Biochemist: The target is a bacterial DUF6984 domain-containing protein: MPRFLTPDEVSLIHRLLPETTELSERLLKDLALAQVEDVEVVGFGGVVFLSSTTQLFGSDIATAMLADADGVPVRVTLCLDNHDQLFELELCKVDFSPIIGVDLRSAFSEH

The starting minibinder is: SEREVSRKIKRVQRMIDGLGSFVDPALVDRFEKVVTEVYEEGNDDYEDLGDELDDIEDALKEALAARRAAEARAAR

Here is the predicted structure of the unmutated complex.
Amino acid sequence: MPRFLTPDEVSLIHRLLPETTELSERLLKDLALAQVEDVEVVGFGGVVFLSSTTQLFGSDIATAMLADADGVPVRVTLCLDNHDQLFELELCKVDFSPIIGVDLRSAFSEH
Amino acid sequence: SEREVSRKIKRVQRMIDGLGSFVDPALVDRFEKVVTEVYEEGNDDYEDLGDELDDIEDALKEALAARRAAEARAAR
Repeated sequence: MPRFLTPDEVSLIHRLLPETTELSERLLKDLALAQVEDVEVVGFGGVVFLSSTTQLFGSDIATAMLADADGVPVRVTLCLDNHDQLFELELCKVDFSPIIGVDLRSAFSEH
Repeated sequence: SEREVSRKIKRVQRMIDGLGSFVDPALVDRFEKVVTEVYEEGNDDYEDLGDELDDIEDALKEALAARRAAEARAAR
């Protein structure tokens, strides 16, 4: 089911992006109208960005660490497609067990 | 679709990287073949490629379950 990003998701992407690059500024402007769908694969969370064009994964441009409710680290990655458009905001639990609950507002941790 | 295949490739790569020594090298070889076919050779049979990636992912889930079971036994 397509939806817009939540404020917590928008804030998380803001925290992931490097300051004041032309790419970061464009990506942040794109967030307001972005449509996404939830990832529903065990061990993975986050959202995929919908596009009317064919997209392939291009690159990971930012990564940080959060923790699941059970204390297991969750890697957050912002991914772009092969045309430098938003592709995925990926949560990946490092042991690939089911994600219980990740507070997207929590401070990034060291791993 | 091409997008779905690309997303599956990324996810499988994450799982292989995370499993390390628990992954069967033959599965890694199968996966690398799919990656080459999609990104270098332009194979556009997305249904067959997706099915192969689903099979690889299923095998990785079995390896994850085995790792979790081994870890649980060691913790007792």

Structural biologist: Every structure and binding effect here is computed rather than measured.

Biochemist: Binder K10, on helix 1, touches target F57 and C79 and forms salt bridges with E88 and E90. Binder L64, on helix 3, touches target F96. How does K10→W with L64→M look for binding?

Structural biologist: Poor; predicted binding deteriorates. The binder cannot be placed reliably, so its new contacts are unknown, and this pair alone cannot separate the swaps.

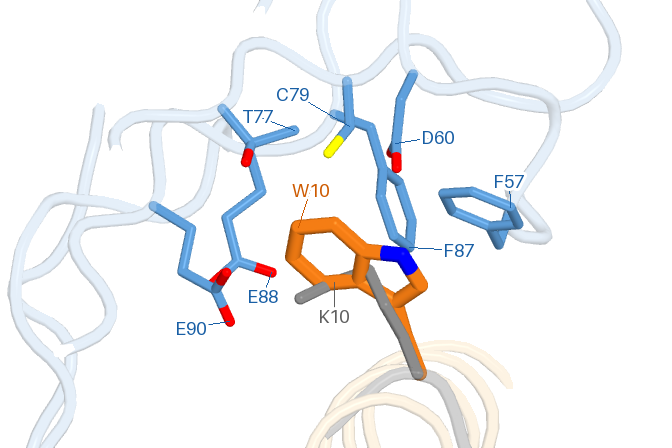
K10→W near target F57, E88 and E90, with the old side chain gray, the new one orange and target residues blue. The close-ups each come from a single predicted structure, whose polar contacts are dashed; a bond that most other predictions lack is treated as absent in the text.

Biochemist: Binder Y39, on helix 2, rests against target L56. Tighter or looser after Y39→L?

Structural biologist: Neither, really, as modelled. Leucine makes no lasting contact, and binder E2 leaves target T54, suggesting neither contact matters much. The starting design remains the baseline.

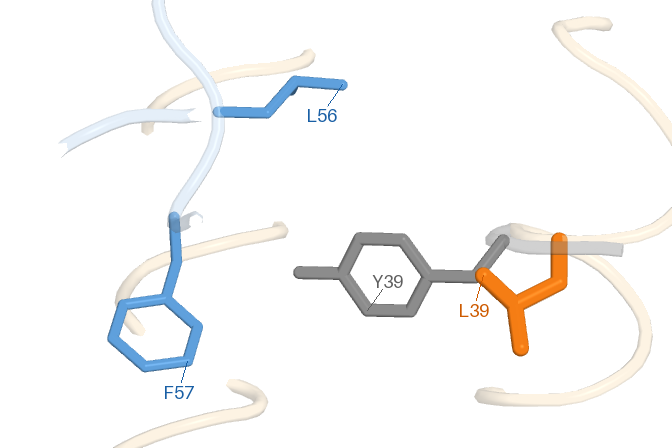
Y39→L beside target L56 and F57.

Biochemist: Binder R11, on helix 1, lies against target loop residues V41 and F44. How does R11→Y fare?

Structural biologist: It fares better in the prediction and becomes the baseline. Tyrosine keeps both contacts and adds packing and a hydrogen bond with target E88, though binder E2 and R3 lose their contacts with target T54 and S51, respectively. A ring with a polar tip probably suits this boundary between hydrophobic and acidic surfaces.

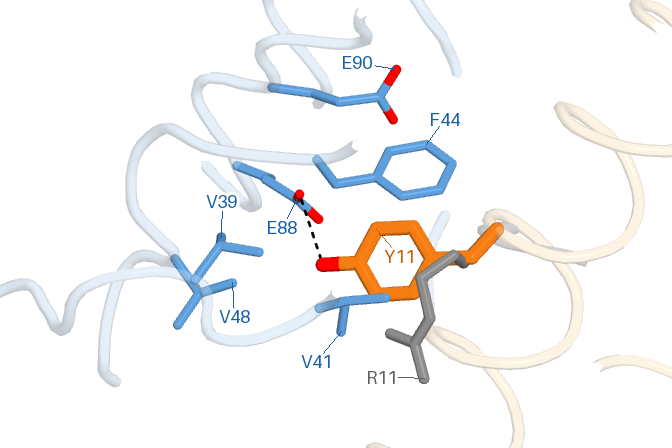
R11→Y among target V41, F44 and E88.

Biochemist: Is K10→I, replacing the lysine paired with target E88 and E90, an improvement?

Structural biologist: No, it's a predicted step backward. Isoleucine touches target F57 and F87, but that packing apparently cannot replace the salt bridges.

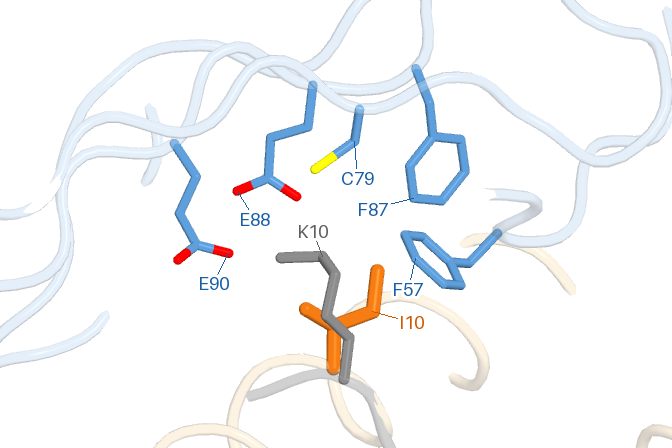
K10→I near target F57, F87, E88 and E90.

Biochemist: Binder S6, on helix 1, touches target L56 and hydrogen-bonds to the backbone of target F57. How does S6→F look?

Structural biologist: Poor, with weaker binding expected. Phenylalanine still meets target L56, but has no hydroxyl for the hydrogen bond, which is the likely cost.

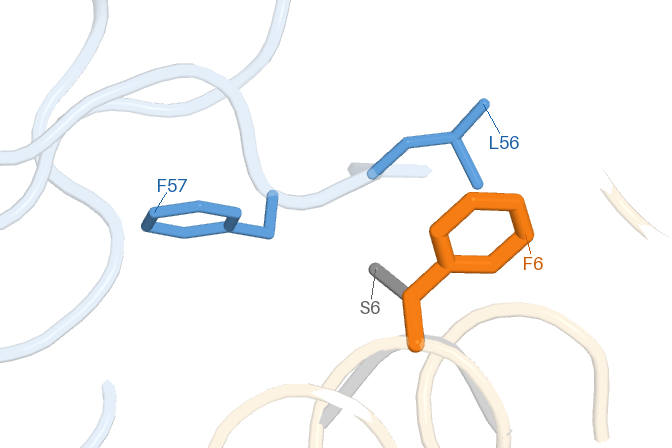
S6→F beside target L56 and F57.

Biochemist: Binder E2, at the start of helix 1, touches target L56. Tighter or looser after E2→N?

Structural biologist: Tighter, by prediction, so it carries forward. Asparagine touches the same leucine, and the contacts don't explain the gain.

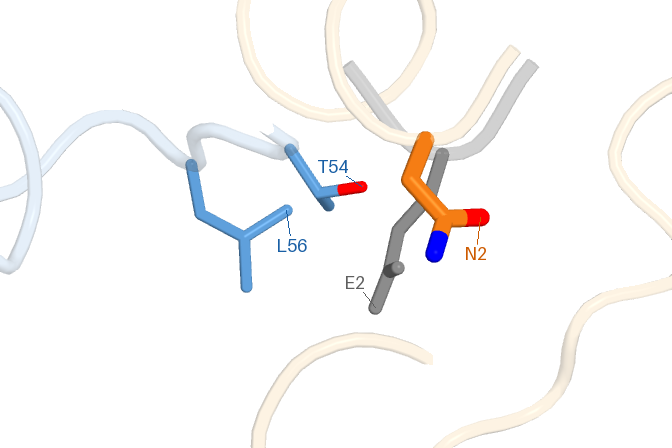
E2→N near target T54 and L56.

Biochemist: Binder R14, on helix 1, lies against target F44 and forms salt bridges with D60 and E90. How does R14→N fare together with S6→L, which replaces the serine bonded to the target backbone?

Structural biologist: It fares far worse computationally, with no reliable bound arrangement. Losing both the charge and the hydroxyl may be responsible, but their shares are unknown.

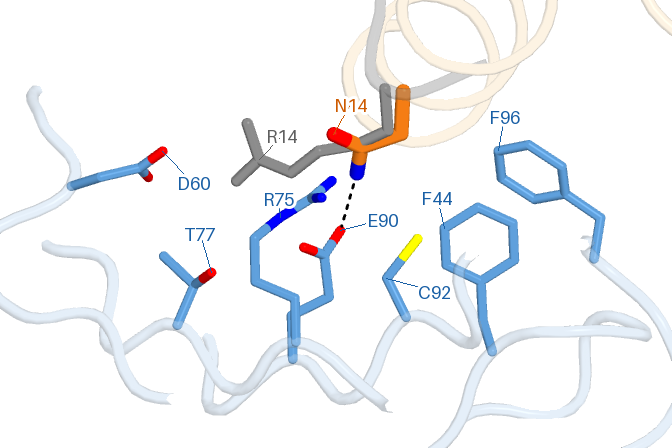
R14→N near target F44, D60 and E90.

Biochemist: Back to binder K10, with its packing on target F57 and C79 and its salt bridges. Is K10→V an improvement?

Structural biologist: No, predicted binding slips. Valine keeps only target F57. Like isoleucine, it lacks the reach and charge that the glutamates on the target's strand seem to need.

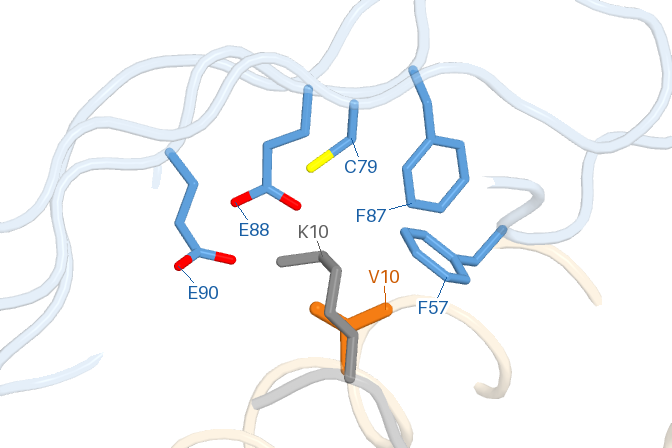
K10→V near target F57, C79, E88 and E90.

Biochemist: How does L64→M look alone, where the leucine meets target F96?

Structural biologist: Unremarkable, with modelled binding about unchanged, so leucine stays. Methionine touches the same ring. This points to K10→W as the trouble in the first variant, although the baseline has since changed.

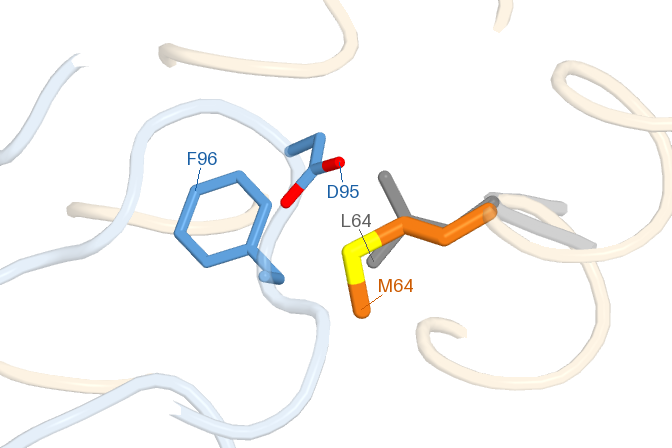
L64→M beside target D95 and F96.

Biochemist: Tighter or looser after R14→H, replacing the arginine that bridges target D60 and E90?

Structural biologist: Looser, as computed. Histidine touches target F44, E90 and C92 and hydrogen-bonds to E90, but the salt bridges go, and binder K10 loses target C79. A shorter, mostly neutral side chain probably serves this acidic patch less well.

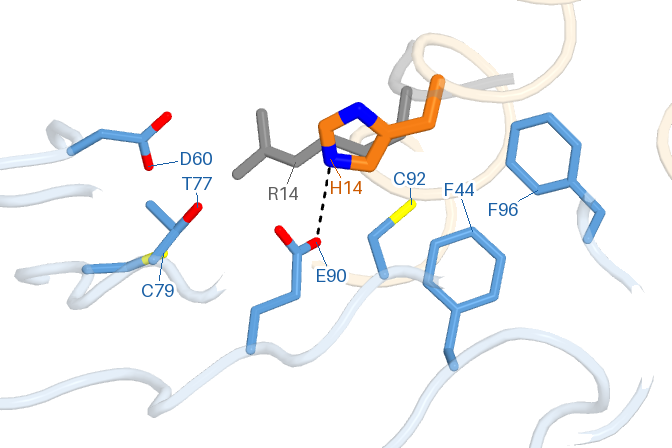
R14→H among target F44, D60, E90 and C92.

Biochemist: Binder R3, on helix 1, now touches target Q55 and F87, hydrogen-bonding to Q55 and the backbone of target F49. How does R3→T fare?

Structural biologist: It is predicted to fare better and joins the baseline. Threonine sits against target Q55 and bonds to its backbone, while binder R7 gains a hydrogen bond to the backbone of target F87. The smaller residue may let the helix settle more favorably.

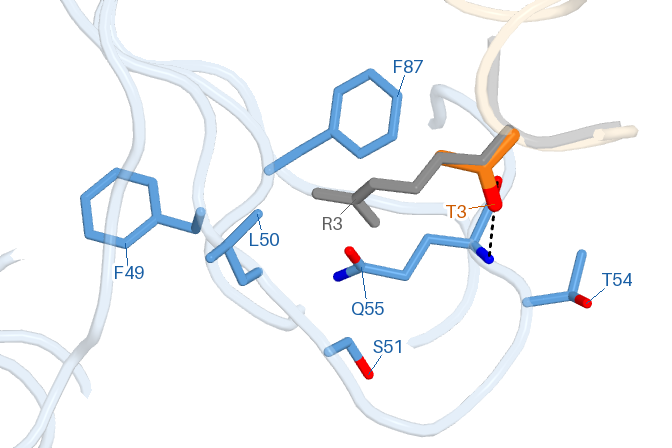
R3→T near target F49, Q55 and F87.

Biochemist: Binder R68, on helix 3, hydrogen-bonds to the backbone of target D95 and touches S97. Is R68→K an improvement?

Structural biologist: No, it's on par in the prediction, so arginine stays. Lysine has no persistent contact, suggesting these loop interactions contribute little.

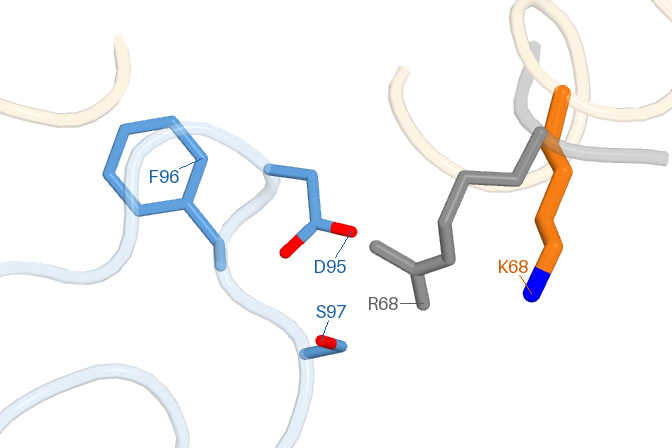
R68→K beside target D95, F96 and S97.

Biochemist: Binder R7, on helix 1, lies against target V48 and F87, bonds to the latter's backbone and forms a salt bridge with target E88. How does R7→K look?

Structural biologist: Poor; computed binding weakens. Lysine retains only the packing against target F87. Charge alone seems insufficient: arginine's branched tip can engage several partners at once.

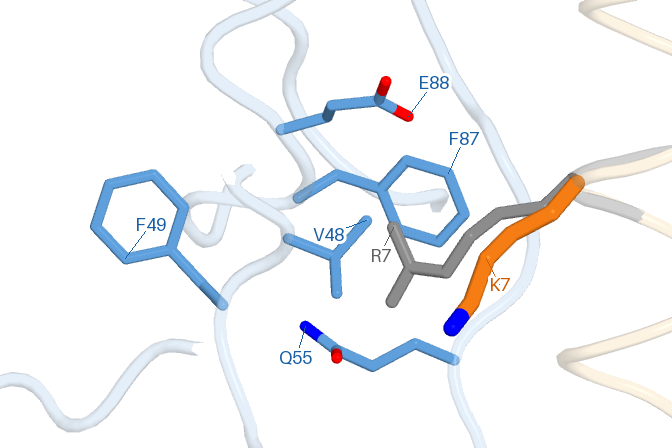
R7→K among target V48, F87 and E88.

Biochemist: Binder N2 now just grazes target T54, Q55 and L56. Tighter or looser after N2→V?

Structural biologist: Neither, by prediction. Valine rests on target L56, apparently to little benefit, and asparagine stays.

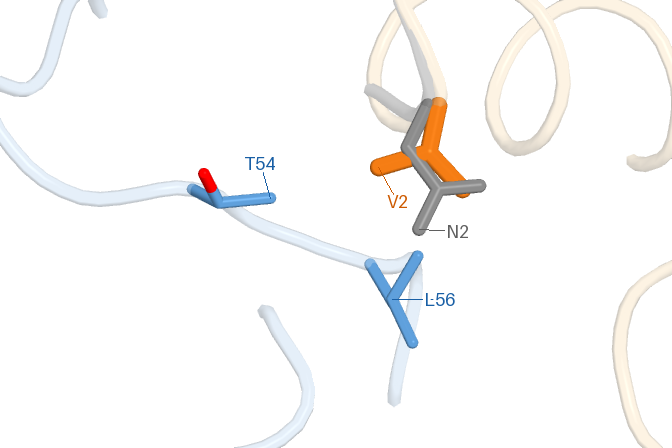
N2→V near target T54 and L56.

Biochemist: On helix 3, binder E57 and K61 only brush target V41 and V42, respectively. How does E57→F with K61→Q fare?

Structural biologist: Better, as modelled, and both carry forward. The binder's new F57 packs against target V41 and F44, while its Q61 hydrogen-bonds to the backbones of target V42 and F96. Binder R7 also gains a bond to the backbone of target F49. Helix 3 plausibly holds the target's loops more closely, but neither swap can be credited separately.

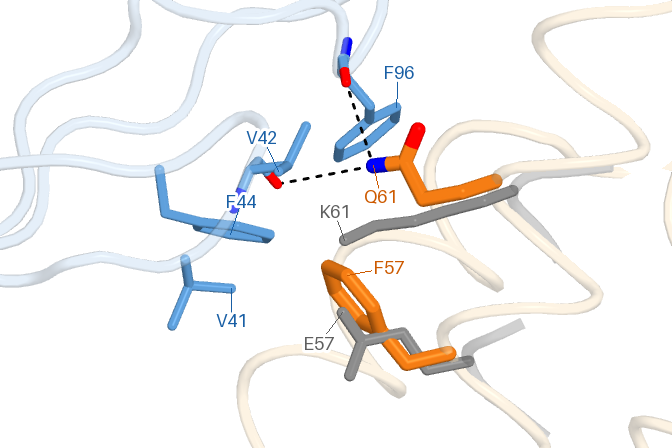
E57→F and K61→Q among target V41, V42, F44 and F96.

Biochemist: Binder S6 and R7 both bond to the target backbone, and R7 pairs with target E88. Is S6→A with R7→E an improvement?

Structural biologist: No, it's a large predicted step backward. Alanine touches target L56 and F87, and glutamate touches target V48 and F87, but those hydrogen bonds and the salt bridge vanish. Binder T3 also loses target Q55, and binder F57 loses target F44. Repulsion from target E88 may add to the damage, though the swaps aren't separated here.

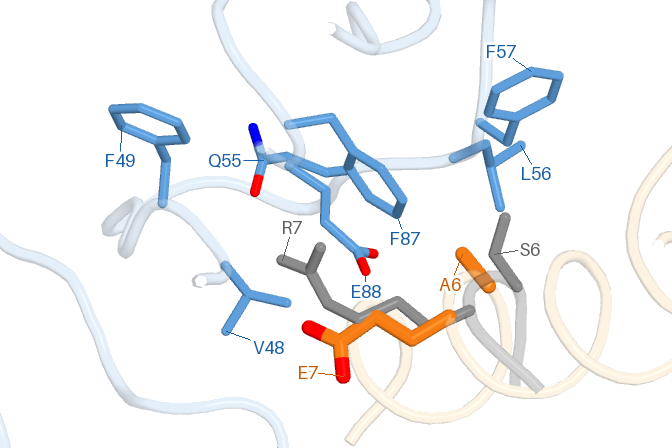
S6→A and R7→E near target V48, L56, F87 and E88.

Biochemist: Binder N2 currently touches target T54. How does the reversal, N2→E, look?

Structural biologist: Unremarkable, with expected binding about the same, so asparagine stays. Glutamate touches target T54 and L56, while binder R7 loses its bond to target F49. Asparagine's earlier advantage may depend on the surrounding sequence.

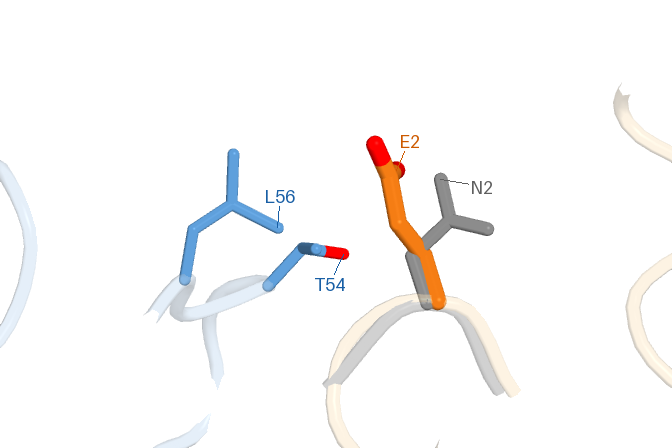
N2→E beside target T54 and L56.

Biochemist: Binder L64 still lies against target F96. Tighter or looser after L64→A?

Structural biologist: Tighter, in the prediction, and it is kept. Alanine still touches target F96, binder L19 now reaches that ring too, and binder R68 adds packing against target D95. Since similarly bulky methionine makes little difference, the gain may come from making room.

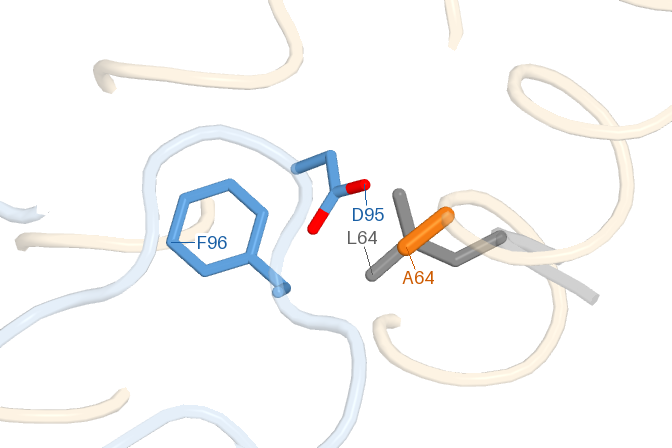
L64→A beside target D95 and F96.

Biochemist: Which variant ranks highest overall?

Structural biologist: The one combining E2→N, R3→T, R11→Y, E57→F, K61→Q and L64→A. It has a confidently modelled interface and is predicted to bind far better than the start. Its sequence is: SNTEVSRKIKYVQRMIDGLGSFVDPALVDRFEKVVTEVYEEGNDDYEDLGDELDDIFDALQEAAAARRAAEARAAR

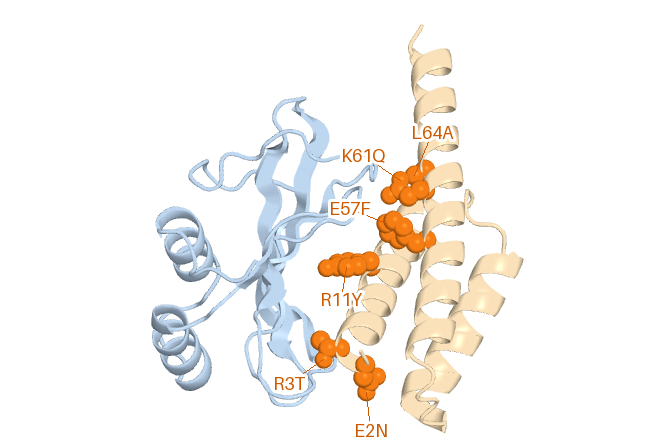
The whole final complex, with the target pale blue, the binder pale orange and side chains that differ from the start as orange spheres.

Biochemist: What does this target want from a binder?

Structural biologist: The predictions favor an interface carried by helix 1, with long, positive side chains facing the target's acidic strands. Binder R7 pairs with target E88, binder K10 with target E88 and E90, and binder R14 with target D60 and E90. Small hydroxyl-bearing residues at binder positions 3 and 6 bond to the backbone of a target loop, while tyrosine at 11 spans target V41, F44 and E88.

On helix 3, they favor phenylalanine at 57 together with glutamine at 61, and a small residue at 64 beside target F96. Binder positions 39 and 68 tolerate the swaps tried, and position 2 shows no consistent preference. The predictions argue against hydrophobic replacements at 6 or 10, shorter residues at 14, and giving up arginine at 7, even for lysine.